# Mutations in an antibody Fv modelled against Rv0324

The target was the HTH arsR-type domain of the *Mycobacterium tuberculosis* transcriptional regulator Rv0324.

Target sequence: RKAALLDQVARVGKALANGRRLQILDLLAQGERAVEAIATATGMNLTTASANLQALKSGGLVEARREGTRQYYRIAGEDVARLFALVQVVADEHL

Starting Fv, with heavy (HC) and light (LC) chains each numbered sequentially: VH: QITLKESGPTLVKPTQTLTLTCTFSGFSLDPSLDAFSWIRQPPGKALEWLALIGLGNKKTNNPSLKSRLTVTKDTSKNQVVLTMTNMDPVDTATYYCARRFPNGSFDYWGQGTLVTVSS VL: DIQMTQSPSSLSTSVGDRVTITCRASQGISIFLAWYQQKPGKAPKLLIYEADSLKSGVASRFSGSGSGTDFTFTISSLQPEDVATYFCQQTLSLPPTFGQGTKLEIK

A model of the two together, with the target as the first chain:
Amino acid sequence: RKAALLDQVARVGKALANGRRLQILDLLAQGERAVEAIATATGMNLTTASANLQALKSGGLVEARREGTRQYYRIAGEDVARLFALVQVVADEHL
Amino acid sequence: QITLKESGPTLVKPTQTLTLTCTFSGFSLDPSLDAFSWIRQPPGKALEWLALIGLGNKKTNNPSLKSRLTVTKDTSKNQVVLTMTNMDPVDTATYYCARRFPNGSFDYWGQGTLVTVSS
Amino acid sequence: DIQMTQSPSSLSTSVGDRVTITCRASQGISIFLAWYQQKPGKAPKLLIYEADSLKSGVASRFSGSGSGTDFTFTISSLQPEDVATYFCQQTLSLPPTFGQGTKLEIK
């Protein structure tokens, strides 16, 4: 109930607690991208980009879809995009 | 099926602020998840990207124009608005709004609006 | 910023001819390049994305190839309706940047 919800909230927070994953979210706020585009734009190798995307997906922050041979990722919803934007405001104003 | 249309003044004087509105319509699953850009084309010249507004109202401006640009998105009105301050004759161009396609190209463009900046 | 250099700047050829236009990026962009057609007084039209993927509804005579820094756009058999300016865009990073264009005319 409340304790189980707070465990899920913590899982969301854990997914956000990584600079590389935040880099990916910042890129995806511009719109959907294929894994290779994410890797190239962030300077990660494909394996590292894929691992971080899976961590974000497990935290409910991104969704995947397949089109042909390419795997695309997007921010999971407007609420996630607003959360990420607000986290940045907090960091900018308080740190 | 998605349509975009730019509207606003076609003639402004130097130093004035330009405000352009892009109205979008058609079937879009969730326009709050779409990203849009403003792109201009001076007569006879290459396209120049101005700004993007993305998910969560993430804004990115062309660094060469940085503080002159403000972009907002209001999905309840199906609008994206560009404000550009301190207009100069060199800013004379056709102004387009465009929807971002996956991986960063633009698949839907408005017809464009010519903005002339002259005294 | 990634600079896009396009050549030739203009091209005049005959109906039925093969047309080739090139675009070079100032640094590696993998396959993240698009090609557009723009007719006078009109907005650009996306033809090809991700270097070689044809946009839905675009005629099959249009094609693209390349990766890294060097890209090619081809019209296999020029048609009268293909008179336009063609340009590339790198789609990898902001600011997205565009080639200066190639004006295509028929003799």

All structures and binding outcomes described here were predicted by computation, and none was measured.

1. The first variant carried LC p.Thr91Gln in CDR-L3, where the threonine backbone had hydrogen-bonded to target Arg33. The mutation was predicted to be tolerated, without gain, and the starting design remained the running best. Glutamine only grazed Arg33, but CDR-H3 gained packing against target Glu32, Arg33 and Ala34, which may have offset the lost bond.

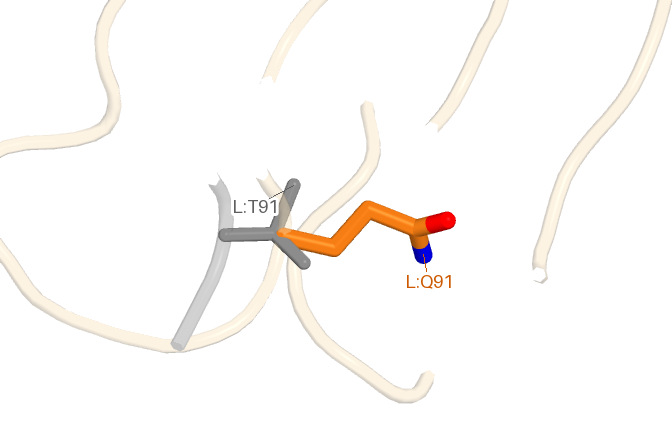
LC p.Thr91Gln is shown with the old side chain gray and the new one orange; target residues, blue in close-ups, are too distant to appear here. Dashes in these pictures mark polar contacts in a single prediction; a bond that most other predictions lack is treated as absent in the text.

2. HC p.Leu55Met, HC p.Pro102Asn and LC p.Ile31Asp came together. HC Leu55 in CDR-H2 had bonded backbone to backbone with target Ala29 and rested against Ile75, HC Pro102 in CDR-H3 had lain against target Tyr72, and LC Ile31 in CDR-L1 had brushed target Arg70. Predicted binding was essentially unchanged, and the variant was not kept. The asparagine hydrogen-bonded to target Arg65 and Glu67, and the aspartate formed a salt bridge with Arg70. Losses elsewhere, including the backbone bond between HC Asn103 and target Glu32, possibly cancelled these gains.

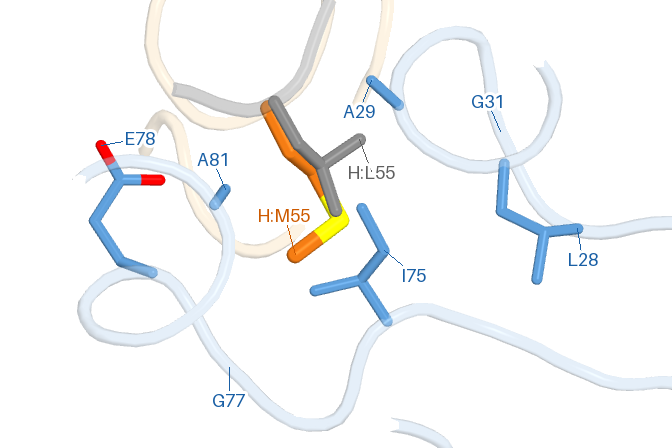
HC p.Leu55Met is shown with target Ala29, Ile75 and Gly77.

3. HC p.Arg100Gln replaced a CDR-H3 arginine that had hydrogen-bonded to the backbone of target Gln30 and Glu32 and packed against Gln30 and Gly31, close to the like-charged Arg33. This variant was predicted to bind more weakly and was dropped. Glutamine kept only the bond to Gln30, suggesting that its shorter reach along the target loop cost more than removing the repulsion returned.

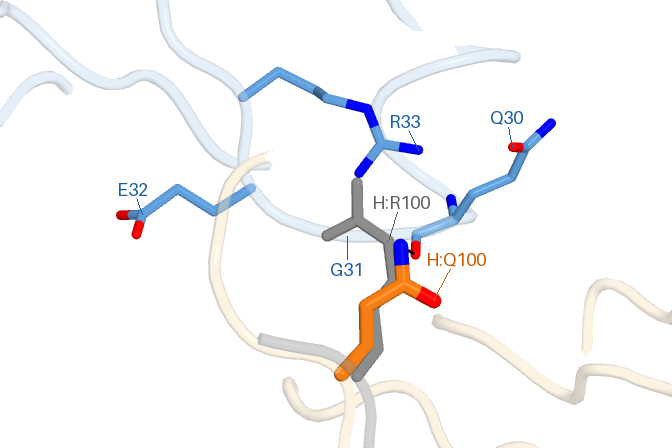
HC p.Arg100Gln is shown beside target Gln30, Gly31, Glu32 and Arg33.

4. The next variant combined HC p.Ser32Gly, p.Arg100Glu and p.Asn103Asp. HC Ser32 in CDR-H1 had lightly touched target Glu78, while in CDR-H3 the arginine had bonded to the target backbone at Gln30 and Glu32, and the asparagine at Glu32 and Ala34. The set was predicted to be severely damaging and was discarded. No reliable pose emerged. Added negative charge near target Glu32 was a plausible cause, although no mutation was isolated.

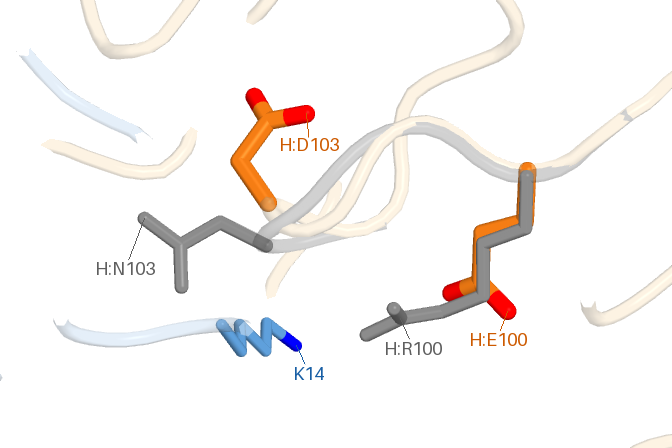
HC p.Arg100Glu and p.Asn103Asp are shown with target Lys14, the earlier binder superimposed on the variant.

5. HC p.Leu33Met, p.Pro102Arg and p.Asn103Gly altered a CDR-H1 leucine resting on target Gly77, the proline against target Tyr72, and the asparagine bonded to target Glu32 and Ala34. The variant was level with the running best by the score and was not adopted. Methionine extended to target Glu78, arginine paired with Glu67, and glycine preserved the backbone bond to Glu32. The new arginine's proximity to target Arg65, and lost packing by HC Arg100, may have balanced the additions.

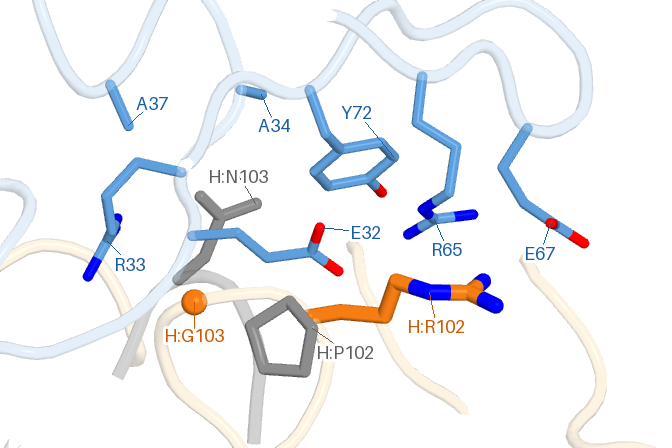
HC p.Pro102Arg and p.Asn103Gly are shown among target Glu32, Arg33, Arg65, Glu67 and Tyr72.

6. HC p.Leu33Met and p.Pro102Arg recurred, now with HC p.Asp30Asn and p.Ala35Pro in CDR-H1. The leucine and proline had contacted target Gly77 and Tyr72, respectively; the aspartate had no stable partner, and the alanine scarcely reached target Gln30. Slightly superior by the score, this variant became the running best. HC Pro35 packed against target Gln30, the methionine again reached Glu78, and the arginine lay against Glu32 and Tyr72 while pairing with Glu67. HC Asn30 made no lasting contact. Closer packing around Gln30 may have helped, but the variant also differed from variant 5 at HC positions 30 and 103.

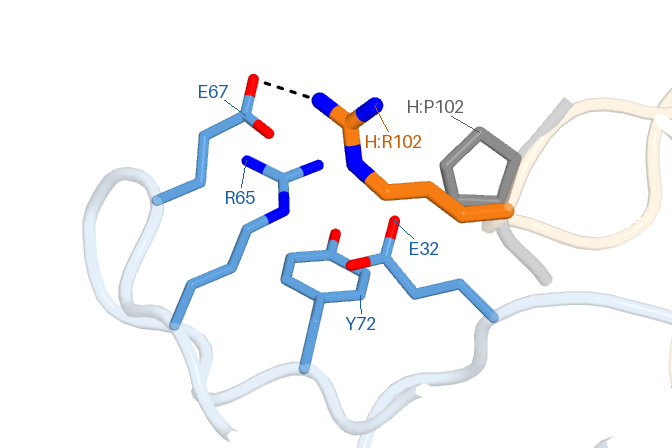
HC p.Pro102Arg is shown with target Glu32, Arg65, Glu67 and Tyr72.

7. HC p.Gly54Met was joined by LC p.Phe32Val, p.Glu50Trp and p.Leu92Trp, one in each light-chain CDR. The CDR-H2 glycine had skimmed target Ala29, the phenylalanine had covered Glu36 and Ala37, the glutamate had paired with Arg70, and the leucine had contacted Arg33, Thr40 and Ala41. Predicted binding was far weaker, and the mutations were rejected. The complex could not be modelled with confidence; added bulk and loss of the salt bridge were both possible causes.

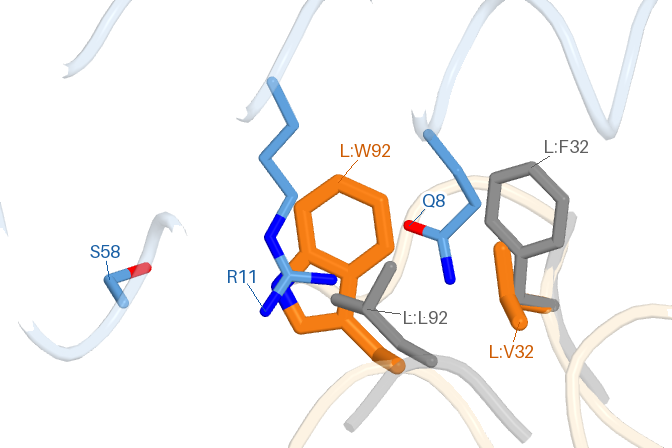
LC p.Leu92Trp and p.Phe32Val are shown with target Gln8, Arg11 and Ser58, the earlier binder superimposed on the variant.

8. HC p.Thr60Asn in CDR-H2 accompanied HC p.Arg100Ile and p.Gly104Tyr in CDR-H3. The threonine had made no persistent contact, the arginine by now merely sat near the like charge of target Arg33, and the glycine hardly touched that residue. The combination was predicted to bind more tightly and became the running best. HC Asn60 hydrogen-bonded to target Gln30, which HC Ile100 only brushed, while HC Tyr104 packed against and hydrogen-bonded to both Gln30 and Arg33. Enclosing Gln30 and relieving repulsion probably outweighed the loss of LC backbone bonds to Arg33, though the credit could not be divided.

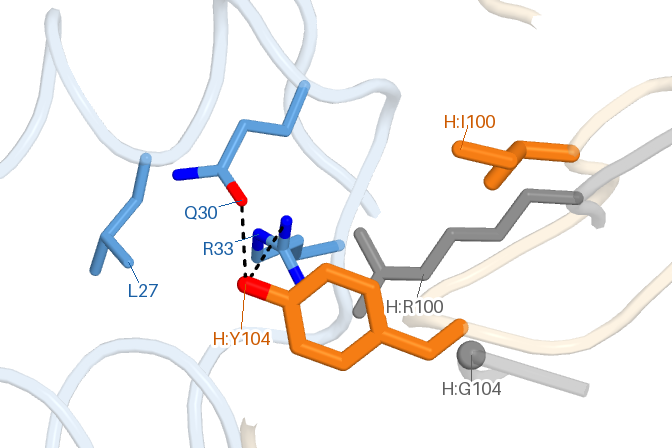
HC p.Gly104Tyr and p.Arg100Ile are shown with target Leu27, Gln30 and Arg33.

9. This variant comprised HC p.Ser32Gly, p.Met33Arg, p.Arg102Pro and p.Asn103Asp. The serine had by now bonded to target Glu78, the methionine had covered Gly77 and Glu78, the arginine had paired with Glu32 and Glu67, and the asparagine had bonded to Glu32 and Ala34. The mutations were predicted to be tolerated but were not carried forward. HC Arg33 found no stable partner, the proline retained packing on target Tyr72, and the aspartate kept the Glu32 bond. New bonds from HC Gly56 and Lys73 to target Glu78 may have compensated for the losses.

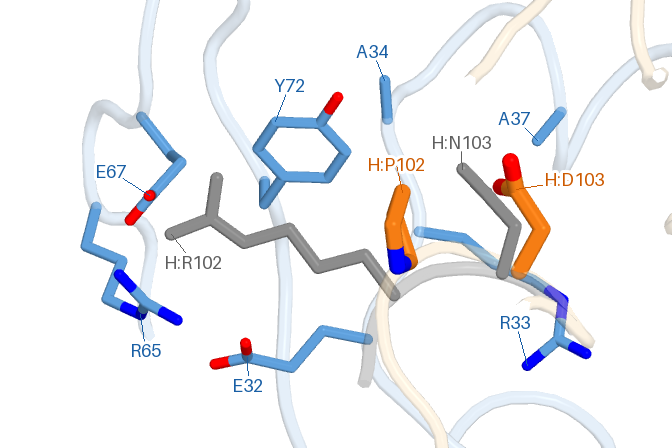
HC p.Arg102Pro and p.Asn103Asp are shown near target Glu32, Ala34, Glu67 and Tyr72.

10. HC p.Lys58Glu reversed the charge of a CDR-H2 lysine that had formed a salt bridge with target Asp26 and lain along Asp26, Ala29 and Gln30. It was predicted to be damaging, so lysine stayed. Glutamate still packed against the helix and hydrogen-bonded to Gln30, but HC Asn60 lost its own bond there. Turning attraction to Asp26 into repulsion was the likeliest explanation.

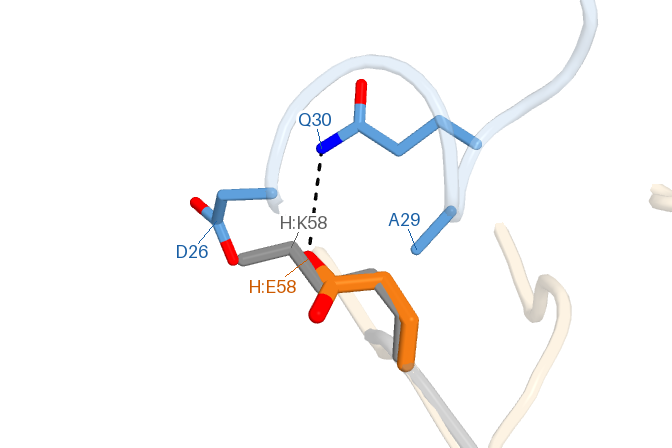
HC p.Lys58Glu is shown beside target Asp26, Ala29 and Gln30.

11. HC p.Pro35Ala, p.Asn60Ile, p.Arg102Pro and p.Asn103Asp were introduced together. The first two positions had contacted target Gln30, the arginine had engaged Glu32, Glu67 and Tyr72, and HC Asn103 had bonded to the target backbone. The score scarcely moved, and the running best stood. Alanine made only glancing contact, but isoleucine packed against Gln30, proline met Tyr72, and aspartate preserved the backbone bonds. Fresh packing, including that of HC Phe101 on target Glu32 and Arg65, perhaps replaced the lost polar interactions.

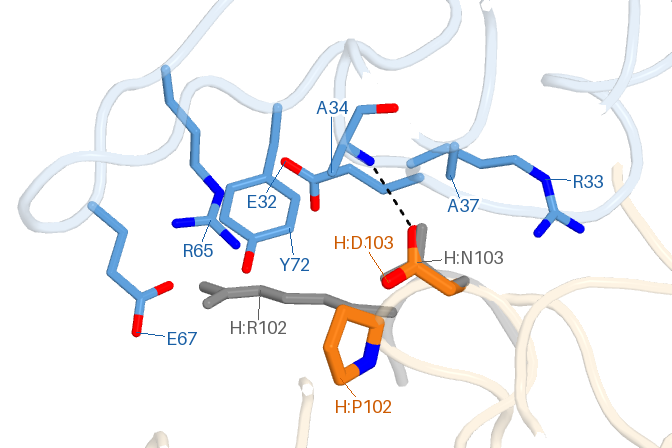
HC p.Asn103Asp and p.Arg102Pro are shown with target Glu32, Ala34, Arg65 and Tyr72.

12. LC p.Phe32His changed the CDR-L1 ring that had covered target Ala34, Glu36 and Ala37. The variant was inferior by the score and was set aside. Histidine contacted only Ala37, while LC Ser30 lost its bond to target Glu36 and LC Glu50 its salt bridge to target Arg70. The smaller, more polar ring apparently fitted the start of this helix less well.

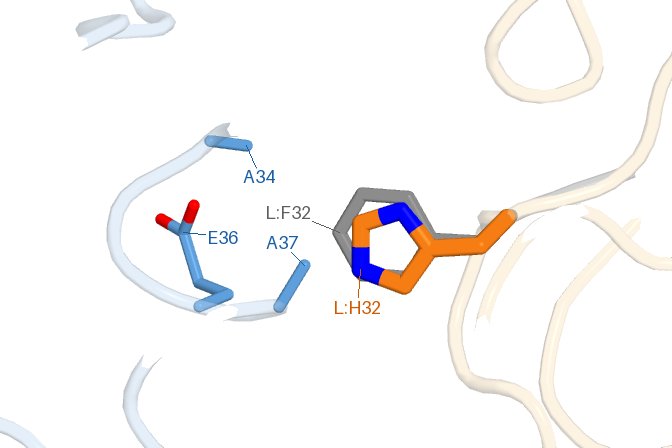
LC p.Phe32His is shown against target Ala34, Glu36 and Ala37.

13. HC p.Asn103Ser shortened the CDR-H3 residue whose backbone had bonded to target Glu32 and whose side chain had bonded to the Ala34 backbone. The mutation was predicted to be advantageous and entered the running best. Serine kept only the Glu32 bond, and other hydrogen bonds disappeared, including that between HC Tyr104 and target Arg33. The contacts did not explain the gain, although a smaller residue may have fitted with less strain.

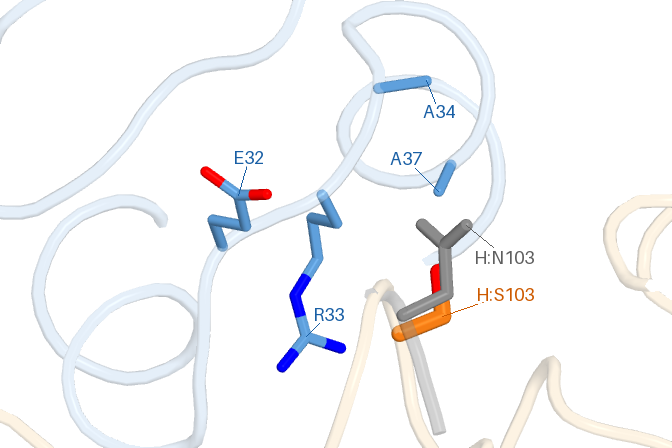
HC p.Asn103Ser is shown with target Glu32, Arg33, Ala34 and Ala37.

14. HC p.Asn30Lys and p.Ser103Trp were combined with LC p.Asp52Gln and p.Ser53Tyr in CDR-L2. HC Asn30 had lacked a steady partner, HC Ser103 had bonded to target Glu32, and the LC residues had held target Arg70 through a salt bridge and a hydrogen bond. Far inferior by the score, the variant was discarded. Its pose was uncertain, so crowding at HC position 103 and disruption around Arg70 remained conjectures.

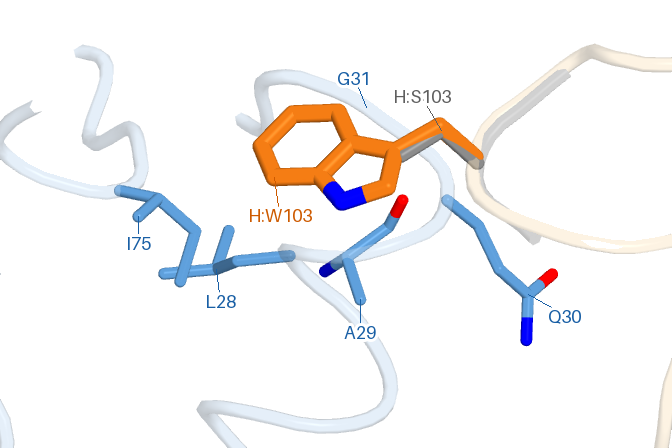
HC p.Ser103Trp is shown with target Ala29, Gln30, Gly31 and Ile75, the earlier binder superimposed on the variant.

15. HC p.Met33Arg, p.Asp34Arg, p.Ile100Arg and p.Arg102Pro altered CDR-H1 and CDR-H3. The methionine had rested on target Gly77 and Glu78, the aspartate had no regular contact, the isoleucine had grazed Gln30, and the arginine had paired with Glu32 and Glu67. Much weaker binding was predicted, and none was retained. No dependable pose was obtained. Each new residue except HC Arg34 had been accommodated before, which cast suspicion on that mutation or on the accumulated positive charge.

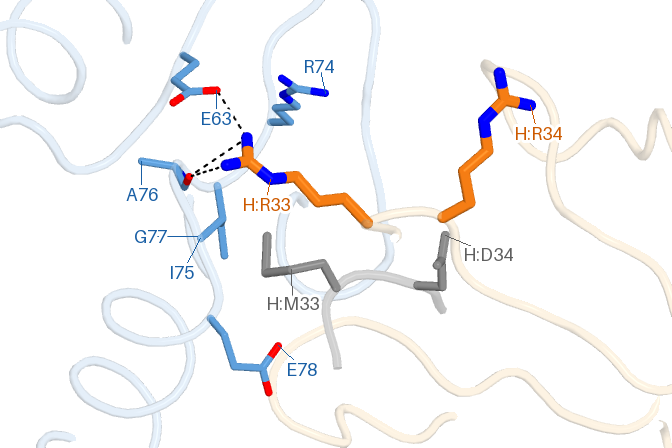
HC p.Met33Arg and p.Asp34Arg are shown near target Glu63, Arg74, Gly77 and Glu78.

16. HC p.Met33Arg, p.Asn60Val and p.Arg102Lys came with LC p.Ser53Thr. The methionine had contacted target Gly77 and Glu78, the asparagine Gln30, the arginine Glu32, Glu67 and Tyr72, and the serine Arg70. The set was predicted to be tolerated, leaving the running best in place. Lysine kept the Glu67 salt bridge and threonine the Arg70 bond, whereas HC Arg33 and Val60 scarcely met the target. The conservative replacements, with a restored bond from HC Tyr104 to target Arg33, may have preserved enough of the interface.

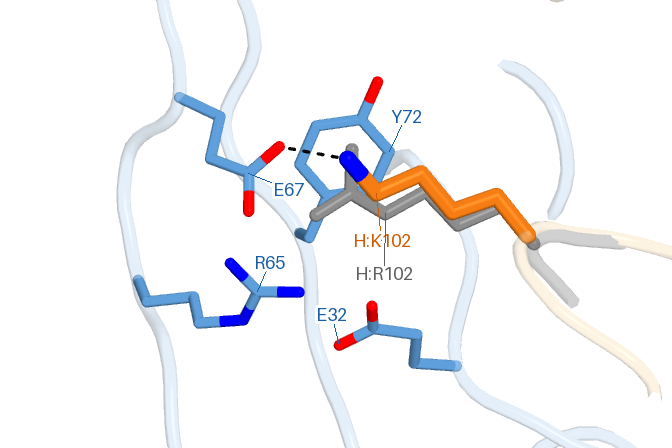
HC p.Arg102Lys is shown among target Glu32, Arg65, Glu67 and Tyr72.

17. HC p.Ser103Tyr alone replaced the serine whose backbone had bonded to target Glu32. It was predicted to be severely damaging, and serine was kept. Tyrosine maintained that bond and added contacts with target Arg33, Ala34, Ala37 and Tyr72, but LC Asp52 and Ser53 both lost hold of target Arg70. The large ring probably gained its contacts at the expense of the neighbouring light-chain interface.

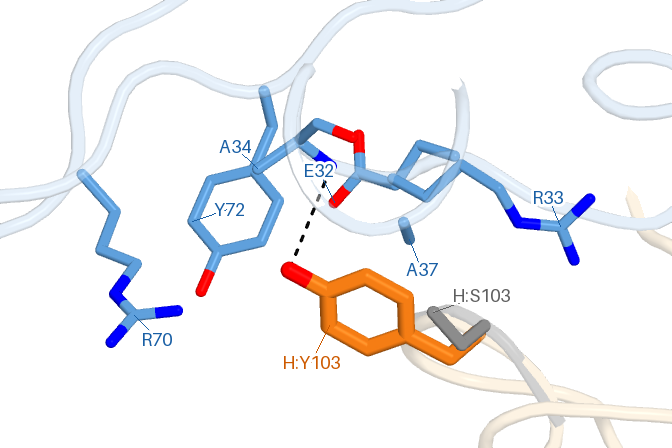
HC p.Ser103Tyr is shown with target Glu32, Arg33, Ala37, Arg70 and Tyr72.

18. HC p.Leu55Val, p.Ile100Gln and p.Ser103Ile were tested with LC p.Ile31Trp. The HC residues had respectively contacted target Ala29 and Ile75, brushed Gln30, and bonded to Glu32, while LC Ile31 had leaned on target Arg70. The variant was predicted to bind far more weakly and was rejected. It could not be placed reliably on the target. Bulk at HC position 103 would agree with variant 17, but the other mutations could also have contributed.

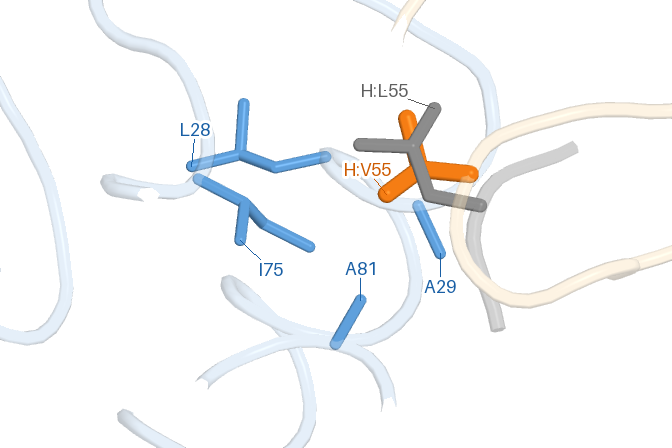
HC p.Leu55Val is shown with target Leu28, Ala29, Ile75 and Ala81.

The best design overall was variant 13, which was far superior to the start by the score and had a confidently modelled interface. It carried HC p.Asp30Asn, p.Leu33Met, p.Ala35Pro, p.Thr60Asn, p.Arg100Ile, p.Pro102Arg, p.Asn103Ser and p.Gly104Tyr, with the LC unchanged.

Final sequence: VH: QITLKESGPTLVKPTQTLTLTCTFSGFSLNPSMDPFSWIRQPPGKALEWLALIGLGNKKNNNPSLKSRLTVTKDTSKNQVVLTMTNMDPVDTATYYCARIFRSYSFDYWGQGTLVTVSS VL: DIQMTQSPSSLSTSVGDRVTITCRASQGISIFLAWYQQKPGKAPKLLIYEADSLKSGVASRFSGSGSGTDFTFTISSLQPEDVATYFCQQTLSLPPTFGQGTKLEIK

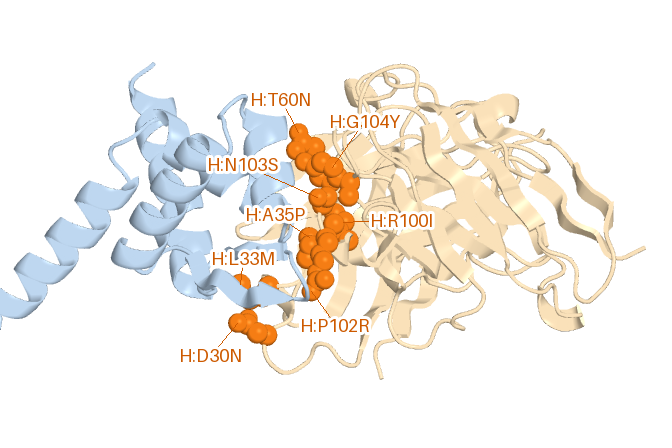
The final complex is shown with the target pale blue, the binder pale orange, and side chains that differ from the start as orange spheres.

The predictions favored a binder that surrounded target Gln30 with packing and hydrogen-bonding groups, here HC Pro35, Leu52, Asn60 and Tyr104, although their separate contributions were unresolved. They also favored a positive side chain at HC position 58 facing target Asp26, and phenylalanine at LC position 32 over target Glu36 and Ala37. Backbone bonds joined HC Leu55 to target Ala29 and HC position 103 to target Glu32, with a small serine preferred at the latter. Target Arg70 was held by the acidic and polar group of LC Glu50, Asp52 and Ser53. HC positions 33, 60 and 102 accepted varied side chains, at least in combination.

The predictions disfavored bulk at HC position 103, an acid at HC position 58 and histidine at LC position 32. Glutamine was a poor substitute for HC Arg100, whose replacement was advantageous only as isoleucine alongside HC Asn60 and Tyr104. Less certainly, they argued against clustered arginines in the heavy-chain loops and large aromatic residues around target Arg70.